The starting design is a 93-residue minibinder that sets three helices and an N-terminal loop against its target, a DUF86 domain-containing protein from Planctomycetota. All structures and binding effects described here are computed estimates that only experiments could confirm.

Target sequence: MNPEDQIRLRHMLDAAMEIQQYAQSSIRQDLNRDKKLVHSLVRLLEIIGKAASQTSKQLRDNVPSIPWPVLIGMRNRLIHAYFSINLDVVWSTSTEDIPPLIEELSKLFNKHYENNQ

Starting binder sequence: ELRLVANVSEEDRREHERLHRRIDRAIEAMGAPTPEQERDMDELEELGRELERGGDRRVIERHLRVSRRTAERSEAAAAHFEQSRALERAEAR

Folding the sequences together gives this model.
């Protein structure tokens, strides 16, 4: 795994873990009144999408368990959210899609670390 | 539903949705955004943060202008990409 891909994967994992922390301390109804929480979640999801788009094709082809096209397209779909946001989608993405992503990204770092020892 | 930006007209919201669906389709066709699309999206994100801080009508209009430019450039890139693939298929026969 080249150094640039490692940086992108680290950014994705860090953002995903922060989303998970927000989601674990919140309920769906919190999004209705807490603009700061919504802005934080949207920004973190945008970070994931941007980092995913910057990964090499070689990495993406070698890790098909990560839904790269969905992640890469997510940034654009979230940019328009500032005009009208679908809170159910923000919540479901944060609570249902992010935990499996954390698991897959964590496996990549554990596997990489083991191979370099 | 929560609106992150006050005073966006329904017409502006619908135009914005149409523009972003056009951009999304172009990215899907190419599999990833081009570097130019990445820079355009960086600008849109910055404008979005400005809107969060209480952007006025001028920021909304600028966001729409950049979105239109991005959609047009994205579609041109996707068309060029599709033409290149069609040429490759014809040459392979």
């Amino acid at each position: 795994m080249n150094p640039e891909d490692q940086i992108r994967l680290r950014h994705m994992l860090d953002a995903a873990m922060e989303i998970q922390q927000y989601a674990q301390s919140s309920i769906r109804q919190d999004l209705n009144r807490d603009k700061k929480l919504v802005h934080s979640l949207v920004r973190l999801l945008e970070i994931i999408g941007k980092a995913a788009s910057q990964t090499s094709k070689q990495l993406r082809d070698n890790v098909p368990s990560i839904p790269w096209p969905v992640l890469i397209g997510m940034r654009n779909r979230l940019i328009h959210a500032y005009f009208s946001i679908n809170l159910d989608v923000v919540w479901s993405t944060s609570t249902e899609d992010i935990p499996p992503l954390i698991e897959e990204l964590s496996k990549l770092f554990n596997k990489h670390y083991e191979n370099n020892q | 539903e929560l609106r992150l930006v006050a005073n966006v007209s329904e017409e502006d919201r619908r135009e914005h949705e149409r523009l972003h669906r056009r951009i999304d389709r172009a990215i899907e066709a190419m599999g990833a955004p081009t570097p130019e699309q990445e820079r355009d999206m960086d600008e849109l994100e910055e404008l979005g943060r400005e809107l969060e801080r209480g952007g006025d009508r001028r920021v909304i209009e600028r966001h729409l202008r950049v979105s239109r430019r991005t959609a047009e450039r994205s579609e041109a890139a996707a068309a060029h990409f599709e033409q290149s693939r069609a040429l490759e298929r014809a040459e392979a026969r």

The binder's first helix runs along target Asn76 and His80. Its second helix offers acidic side chains to target Lys50 and Arg75 and nonpolar ones to target Ile79. All three helices and the loop converge on target Phe83. Each step mutates the binder and compares it with the baseline, the best design so far.

Is the variant with p.His16Ala and p.Ile23His predicted to bind worse than the baseline?

Result: No, it is about equivalent, and the baseline stands. In the first helix, Ala16 still touches target Phe83 but no longer reaches His80, while His23 rests against target Asn76 as isoleucine did. Binder His20 loses its hydrogen bonding to Asn76, at no evident net cost.

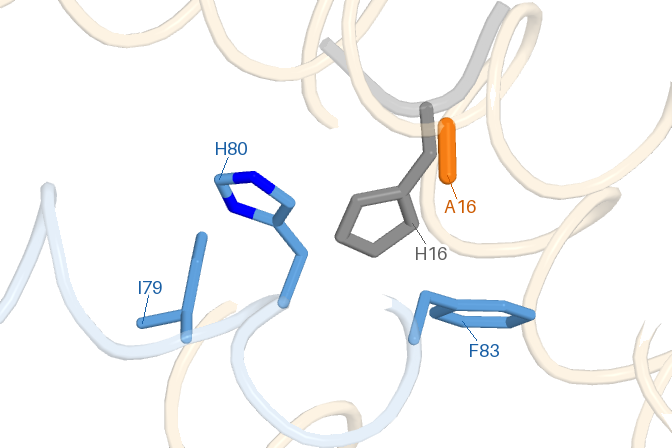
The p.His16Ala site with target Ile79, His80 and Phe83, showing the old side chain in gray, the new one in orange and target residues in blue. In every panel, a dashed line is a polar contact in that particular model; some don't hold up in repeat predictions, and the text doesn't count them.

If we swap in p.Asp42Asn, does the modelled binder hold the target any differently?

Result: Not really, so Asp42 stays. This second-helix aspartate forms salt bridges with target Lys50 and Arg75. Neutral asparagine keeps only a hydrogen bond to Arg75, which suggests that this particular charge is dispensable.

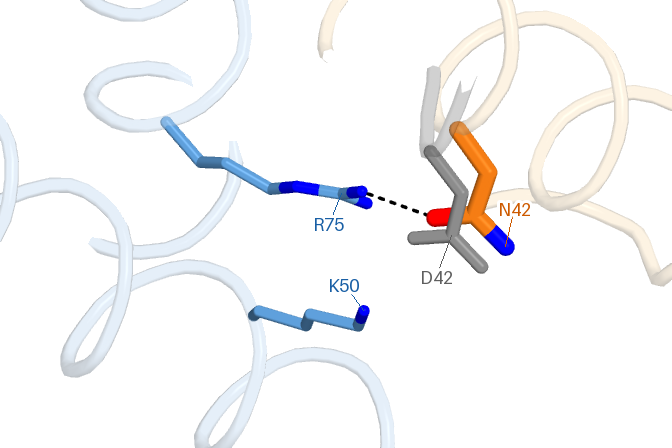
The p.Asp42Asn site with target Lys50 and Arg75.

Would you expect p.His16Asn to loosen the binder's hold?

Result: No, it tightens the predicted hold greatly and becomes the baseline. Histidine simply lay against target His80 and Phe83. Asparagine keeps the Phe83 contact and hydrogen-bonds to the backbone of His80. Its short amide probably suits that backbone group, supplying a bond that alanine's side chain cannot make.

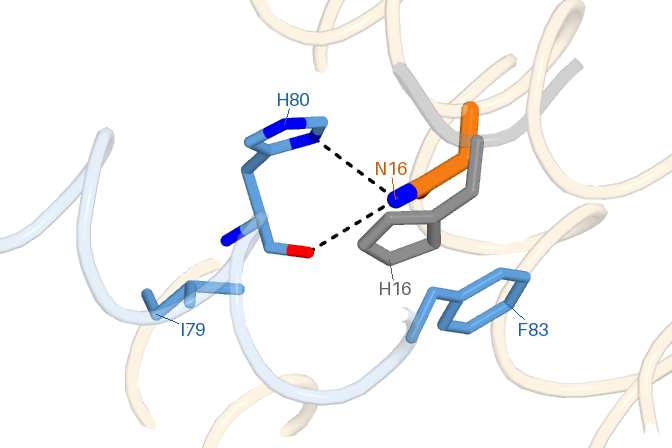
The p.His16Asn site with target Ile79, His80 and Phe83.

Are p.Arg13Val and p.Leu51Gln together likely to reinforce the interaction?

Result: No, they likely undermine it, and both are dropped. In the first helix, Val13 settles against target Ser84, which arginine only grazed. In the second, polar Gln51 gives up leucine's contact with target Phe83. Losing nonpolar cover on that ring is a plausible cause, though the pair cannot be separated.

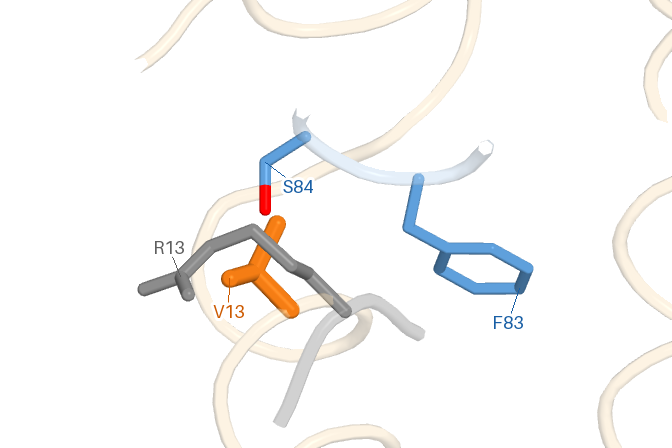
The p.Arg13Val site with target Phe83 and Ser84.

How does the p.Glu17Thr variant bind compared with the baseline?

Result: It is predicted to bind more weakly, so Glu17 stays. Glutamate reaches from the first helix to target His80, whereas the shorter threonine makes no lasting contact. Binder Leu51 also slips off target Phe83. Side-chain length seems to matter here.

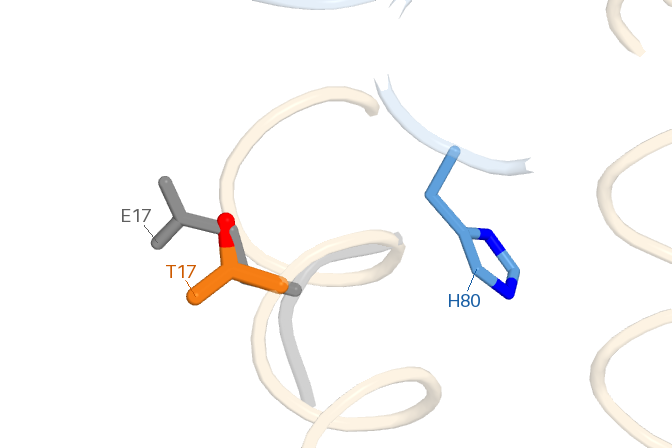
The p.Glu17Thr site with target His80.

Is the variant with p.His20Lys and p.Arg62Glu worse at binding in the model?

Result: No, it is better, and both mutations enter the baseline. Lys20 keeps the backbone hydrogen bond to target Asn76 and the contact with His80. It gives up histidine's other bond to Asn76 and trades Ile79 for Arg77. Position 62, in the third helix, has no stable target contact either way. Lysine's flexible chain may fit better, but the charge reversal could also contribute.

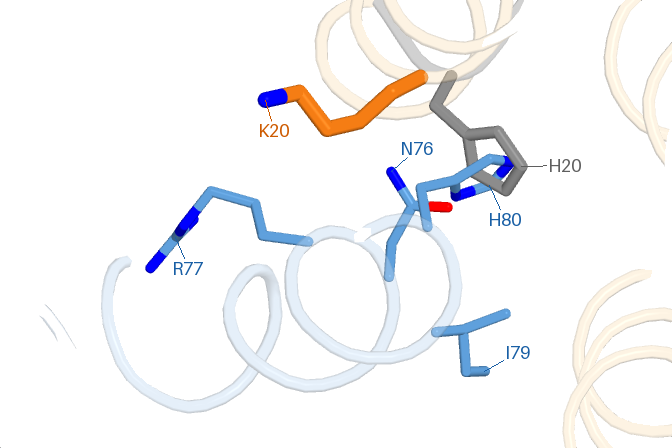
The p.His20Lys site with target Asn76, Arg77, Ile79 and His80.

With p.Met41Thr and p.Leu51Phe swapped in, does the predicted hold change?

Result: Yes, it slackens, and neither is kept. Methionine in the second helix spans target Arg75, Asn76 and Ile79, and the shorter threonine misses Asn76. Phe51 presses on target Tyr82 and Phe83, which leucine only brushes in this baseline. Either lost reach or added bulk could be responsible.

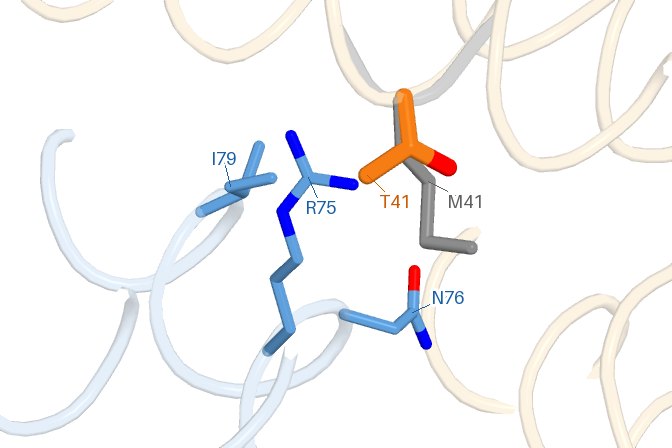
The p.Met41Thr site with target Arg75, Asn76 and Ile79.

Would you expect p.His63Tyr to loosen the hold?

Result: No, the computed hold is about unchanged, and His63 remains. From the third helix, both rings touch target Phe83 and hydrogen-bond to the backbone of Ile79. Tyrosine also leans on Ile79, while the binder's N-terminal loop sheds some contacts.

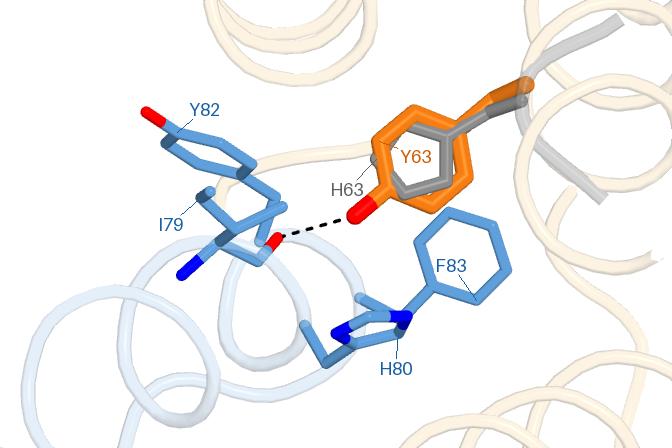
The p.His63Tyr site with target Ile79, His80, Tyr82 and Phe83.

Is the interaction likely to be reinforced by p.Leu4Glu with p.Gly31Lys?

Result: No, it is likely left as is, and so is the baseline. Leu4 lay against target His39 and Tyr82, but Glu4 only skims Phe83 and Ser84 as the N-terminal loop finds other contacts. Lys31, in the loop after the first helix, just grazes target Arg60 and Ile72. The N-terminal loop appears adaptable.

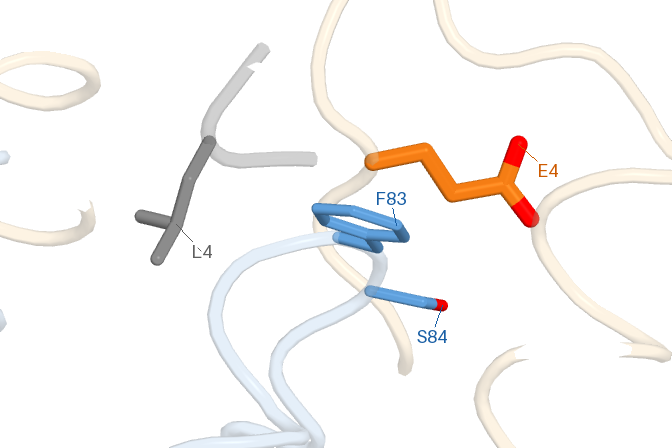
The p.Leu4Glu site with target Phe83 and Ser84, with the old binder overlaid on the new pose.

How does the p.Glu45Asp variant compare with the baseline?

Result: Its predicted binding is much the same, so Glu45 stays. Both acids, on the second helix, form a salt bridge with target Arg75 and touch Ile79. Shortening the side chain still leaves its negative charge near target Glu46, so any repulsion probably persists.

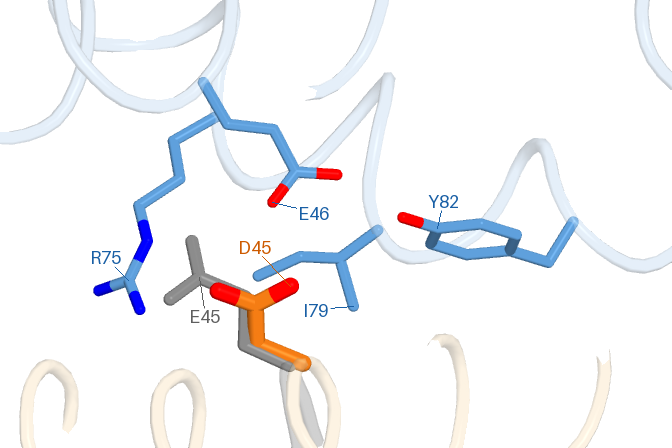
The p.Glu45Asp site with target Glu46, Arg75, Ile79 and Tyr82.

Is the p.Gly31Trp variant predicted to be worse at binding?

Result: Yes, it is worse, and Gly31 stays. Glycine scarcely meets target Ile72, while tryptophan lies against target Lys57. The added contact does not explain the decline. Since lysine was tolerated here in a pair, the bulky ring may be what suits this loop poorly.

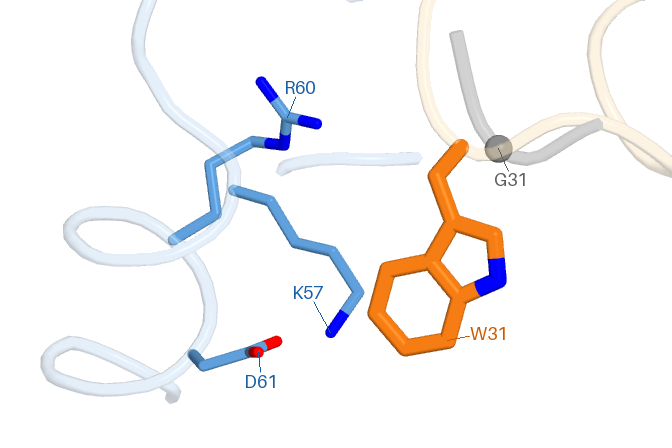
The p.Gly31Trp site with target Lys57, Arg60 and Asp61.

If we swap in p.Asp12Asn, does the modelled hold differ?

Result: Not really, and the baseline stands. Asp12, early in the first helix, rests on target Phe83, and asparagine touches it only lightly. The N-terminal loop rearranges again. Neither this charge nor this contact seems important.

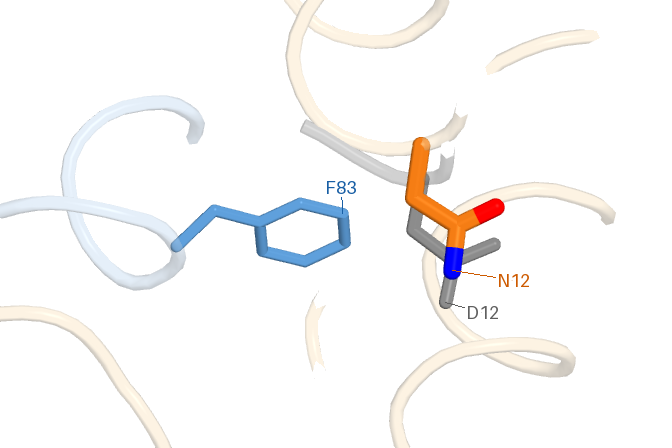
The p.Asp12Asn site with target Phe83.

Would you expect p.Leu2Phe to loosen the hold?

Result: No, the predicted hold is about the same, so Leu2 stays. Both loop residues touch target Lys35, Ile85 and Leu87 and pair backbone to backbone with Ile85, though phenylalanine misses Val38. A larger nonpolar group apparently adds nothing here.

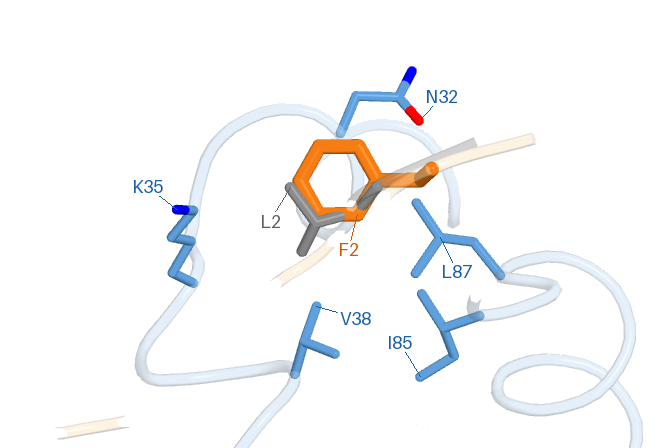
The p.Leu2Phe site with target Asn32, Lys35, Val38, Ile85 and Leu87.

Are p.Ile23Phe and p.Glu52Ala likely to reinforce the interaction?

Result: No, they likely undermine it severely, and both are discarded. Phe23 still meets target Asn76. Ala52, in the second helix, still touches target His39 and Tyr82 but lacks glutamate's hydrogen bond to Tyr82. Crowding at 23, a smaller side chain at 52 or the shifted N-terminal loop could each contribute.

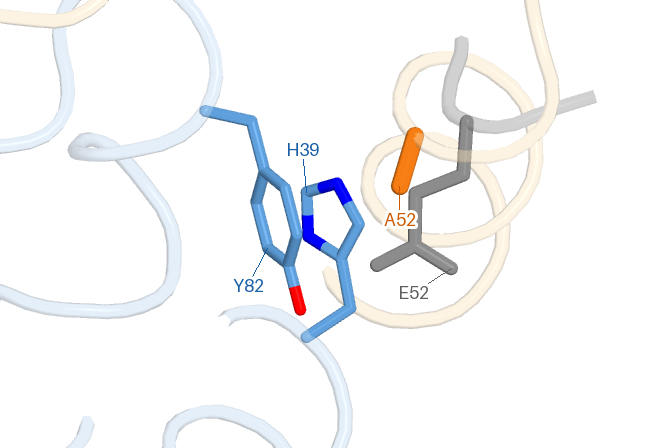
The p.Glu52Ala site with target His39 and Tyr82.

How does the p.His63Phe variant bind relative to the baseline?

Result: It is predicted to bind more tightly and becomes the baseline. Phenylalanine gives up the hydrogen bond to the backbone of target Ile79, yet nestles against Ile79, His80 and Phe83 together. Tyrosine kept that bond without gaining His80, so a wholly nonpolar ring may sit better in this spot.

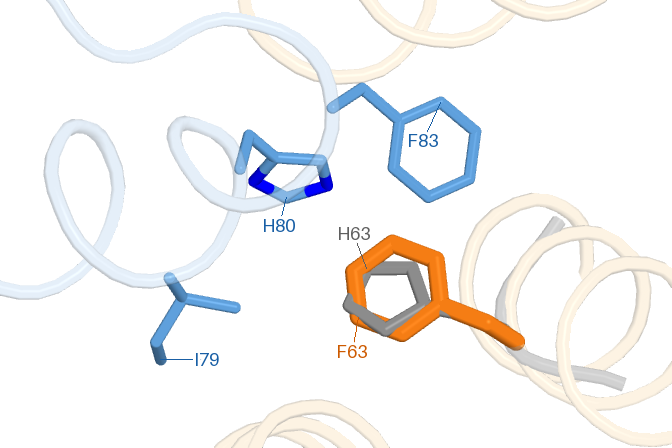
The p.His63Phe site with target Ile79, His80 and Phe83.

Is the p.Asn16Phe variant worse at binding in the model?

Result: Yes, far worse, so Asn16 stays. Phenylalanine touches target His80 and Phe83 but cannot hydrogen-bond to the His80 backbone, and binder Phe63 loses its His80 contact. Of the residues tried at 16, only asparagine makes that bond, which supports it as the source of the advantage.

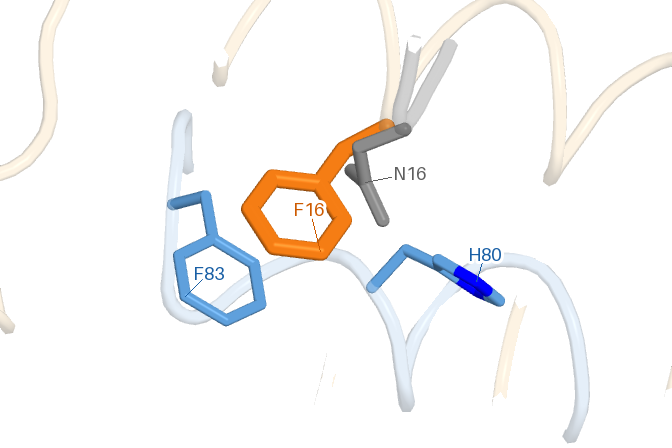
The p.Asn16Phe site with target His80 and Phe83.

If we swap in p.Val8Thr, is the predicted hold any different?

Result: Not really, and Val8 remains. Threonine has nearly valine's shape and keeps this loop position against target Phe83. A hydroxyl seems acceptable as long as the contact survives.

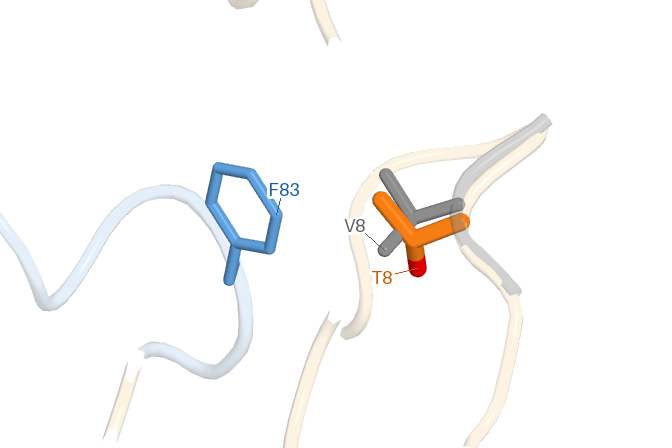
The p.Val8Thr site with target Phe83.

Would you expect p.Glu1Ile with p.Glu38Gln to loosen the hold?

Result: No, the computed hold is essentially unchanged, and neither is adopted. Either residue at position 1 merely brushes the target around Ile85 and Leu87. In the second helix, Gln38 keeps the hydrogen bond to target Ser53 and replaces the Arg75 salt bridge with a hydrogen bond. As at 42, an amide seems sufficient.

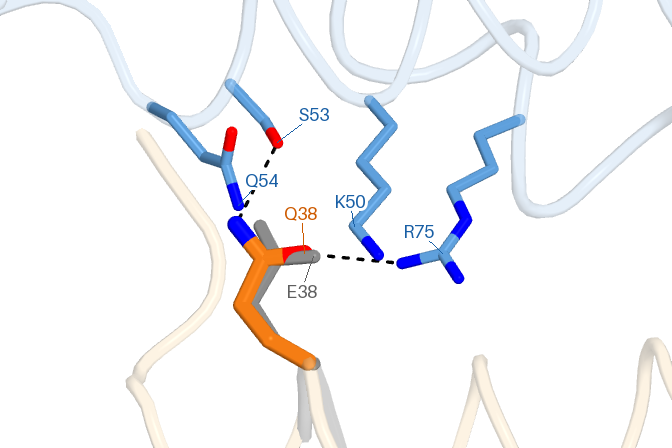
The p.Glu38Gln site with target Lys50, Ser53, Gln54 and Arg75.

Is p.Glu52Phe likely to reinforce the interaction?

Result: No, it is likely left as is, and Glu52 stays. Phenylalanine retains the contacts with target His39 and Tyr82 and adds Lys35. It loses the salt bridge that glutamate makes with target Arg43 in this baseline, but binder Glu45 forms one instead. Position 52 evidently can do without a polar side chain.

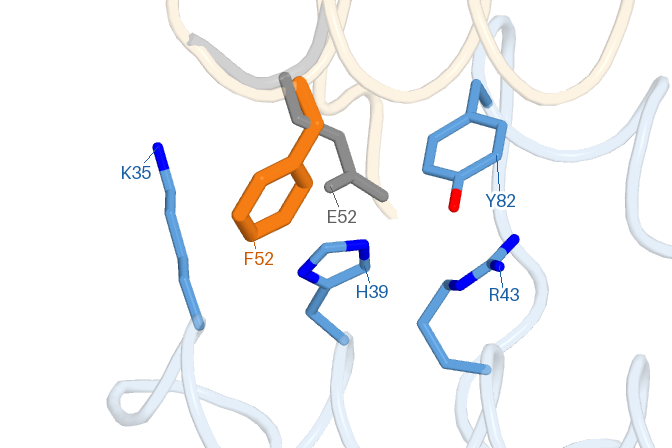
The p.Glu52Phe site with target Lys35, His39, Arg43 and Tyr82.

The best design overall carries p.His16Asn, p.His20Lys, p.Arg62Glu and p.His63Phe. It is predicted to bind far better than the starting design, with a confidently modelled interface.

Final binder sequence: ELRLVANVSEEDRRENERLKRRIDRAIEAMGAPTPEQERDMDELEELGRELERGGDRRVIEEFLRVSRRTAERSEAAAAHFEQSRALERAEAR

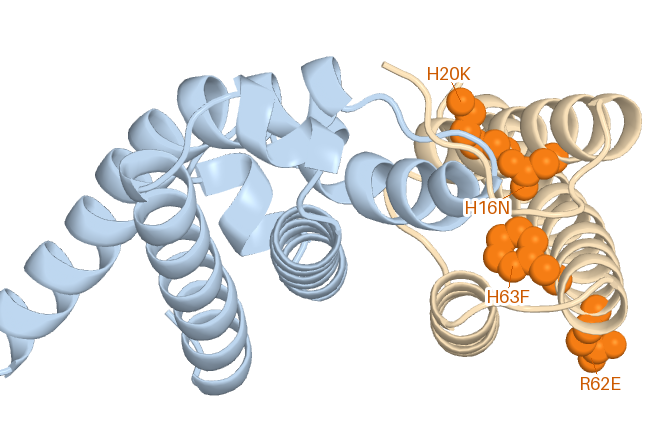
The final complex, with the target in pale blue, the binder in pale orange and side chains that differ from the start as orange spheres.

The predictions favor a binder that closely fits target Ile79, His80 and Phe83. They prefer asparagine at binder position 16 to bond with the His80 backbone, glutamate's reach at 17 and a nonpolar aromatic ring at 63. Lys20, beside target Asn76 and Arg77, is favored together with Glu62. Met41, Leu44, Leu51, Ile60 and Leu64 supply nonpolar cover for target Ile79 and Phe83, though none was tested alone. Binder positions 38, 42 and 45 meet target Arg75 with polar groups, and an amide can stand in at either 38 or 42. The N-terminal loop tolerates varied side chains.

The predictions argue against phenylalanine at 16, threonine at 17 and tryptophan at 31. They also disfavor the pairs Val13 with Gln51, Thr41 with Phe51, and especially Phe23 with Ala52, without showing which partner is at fault.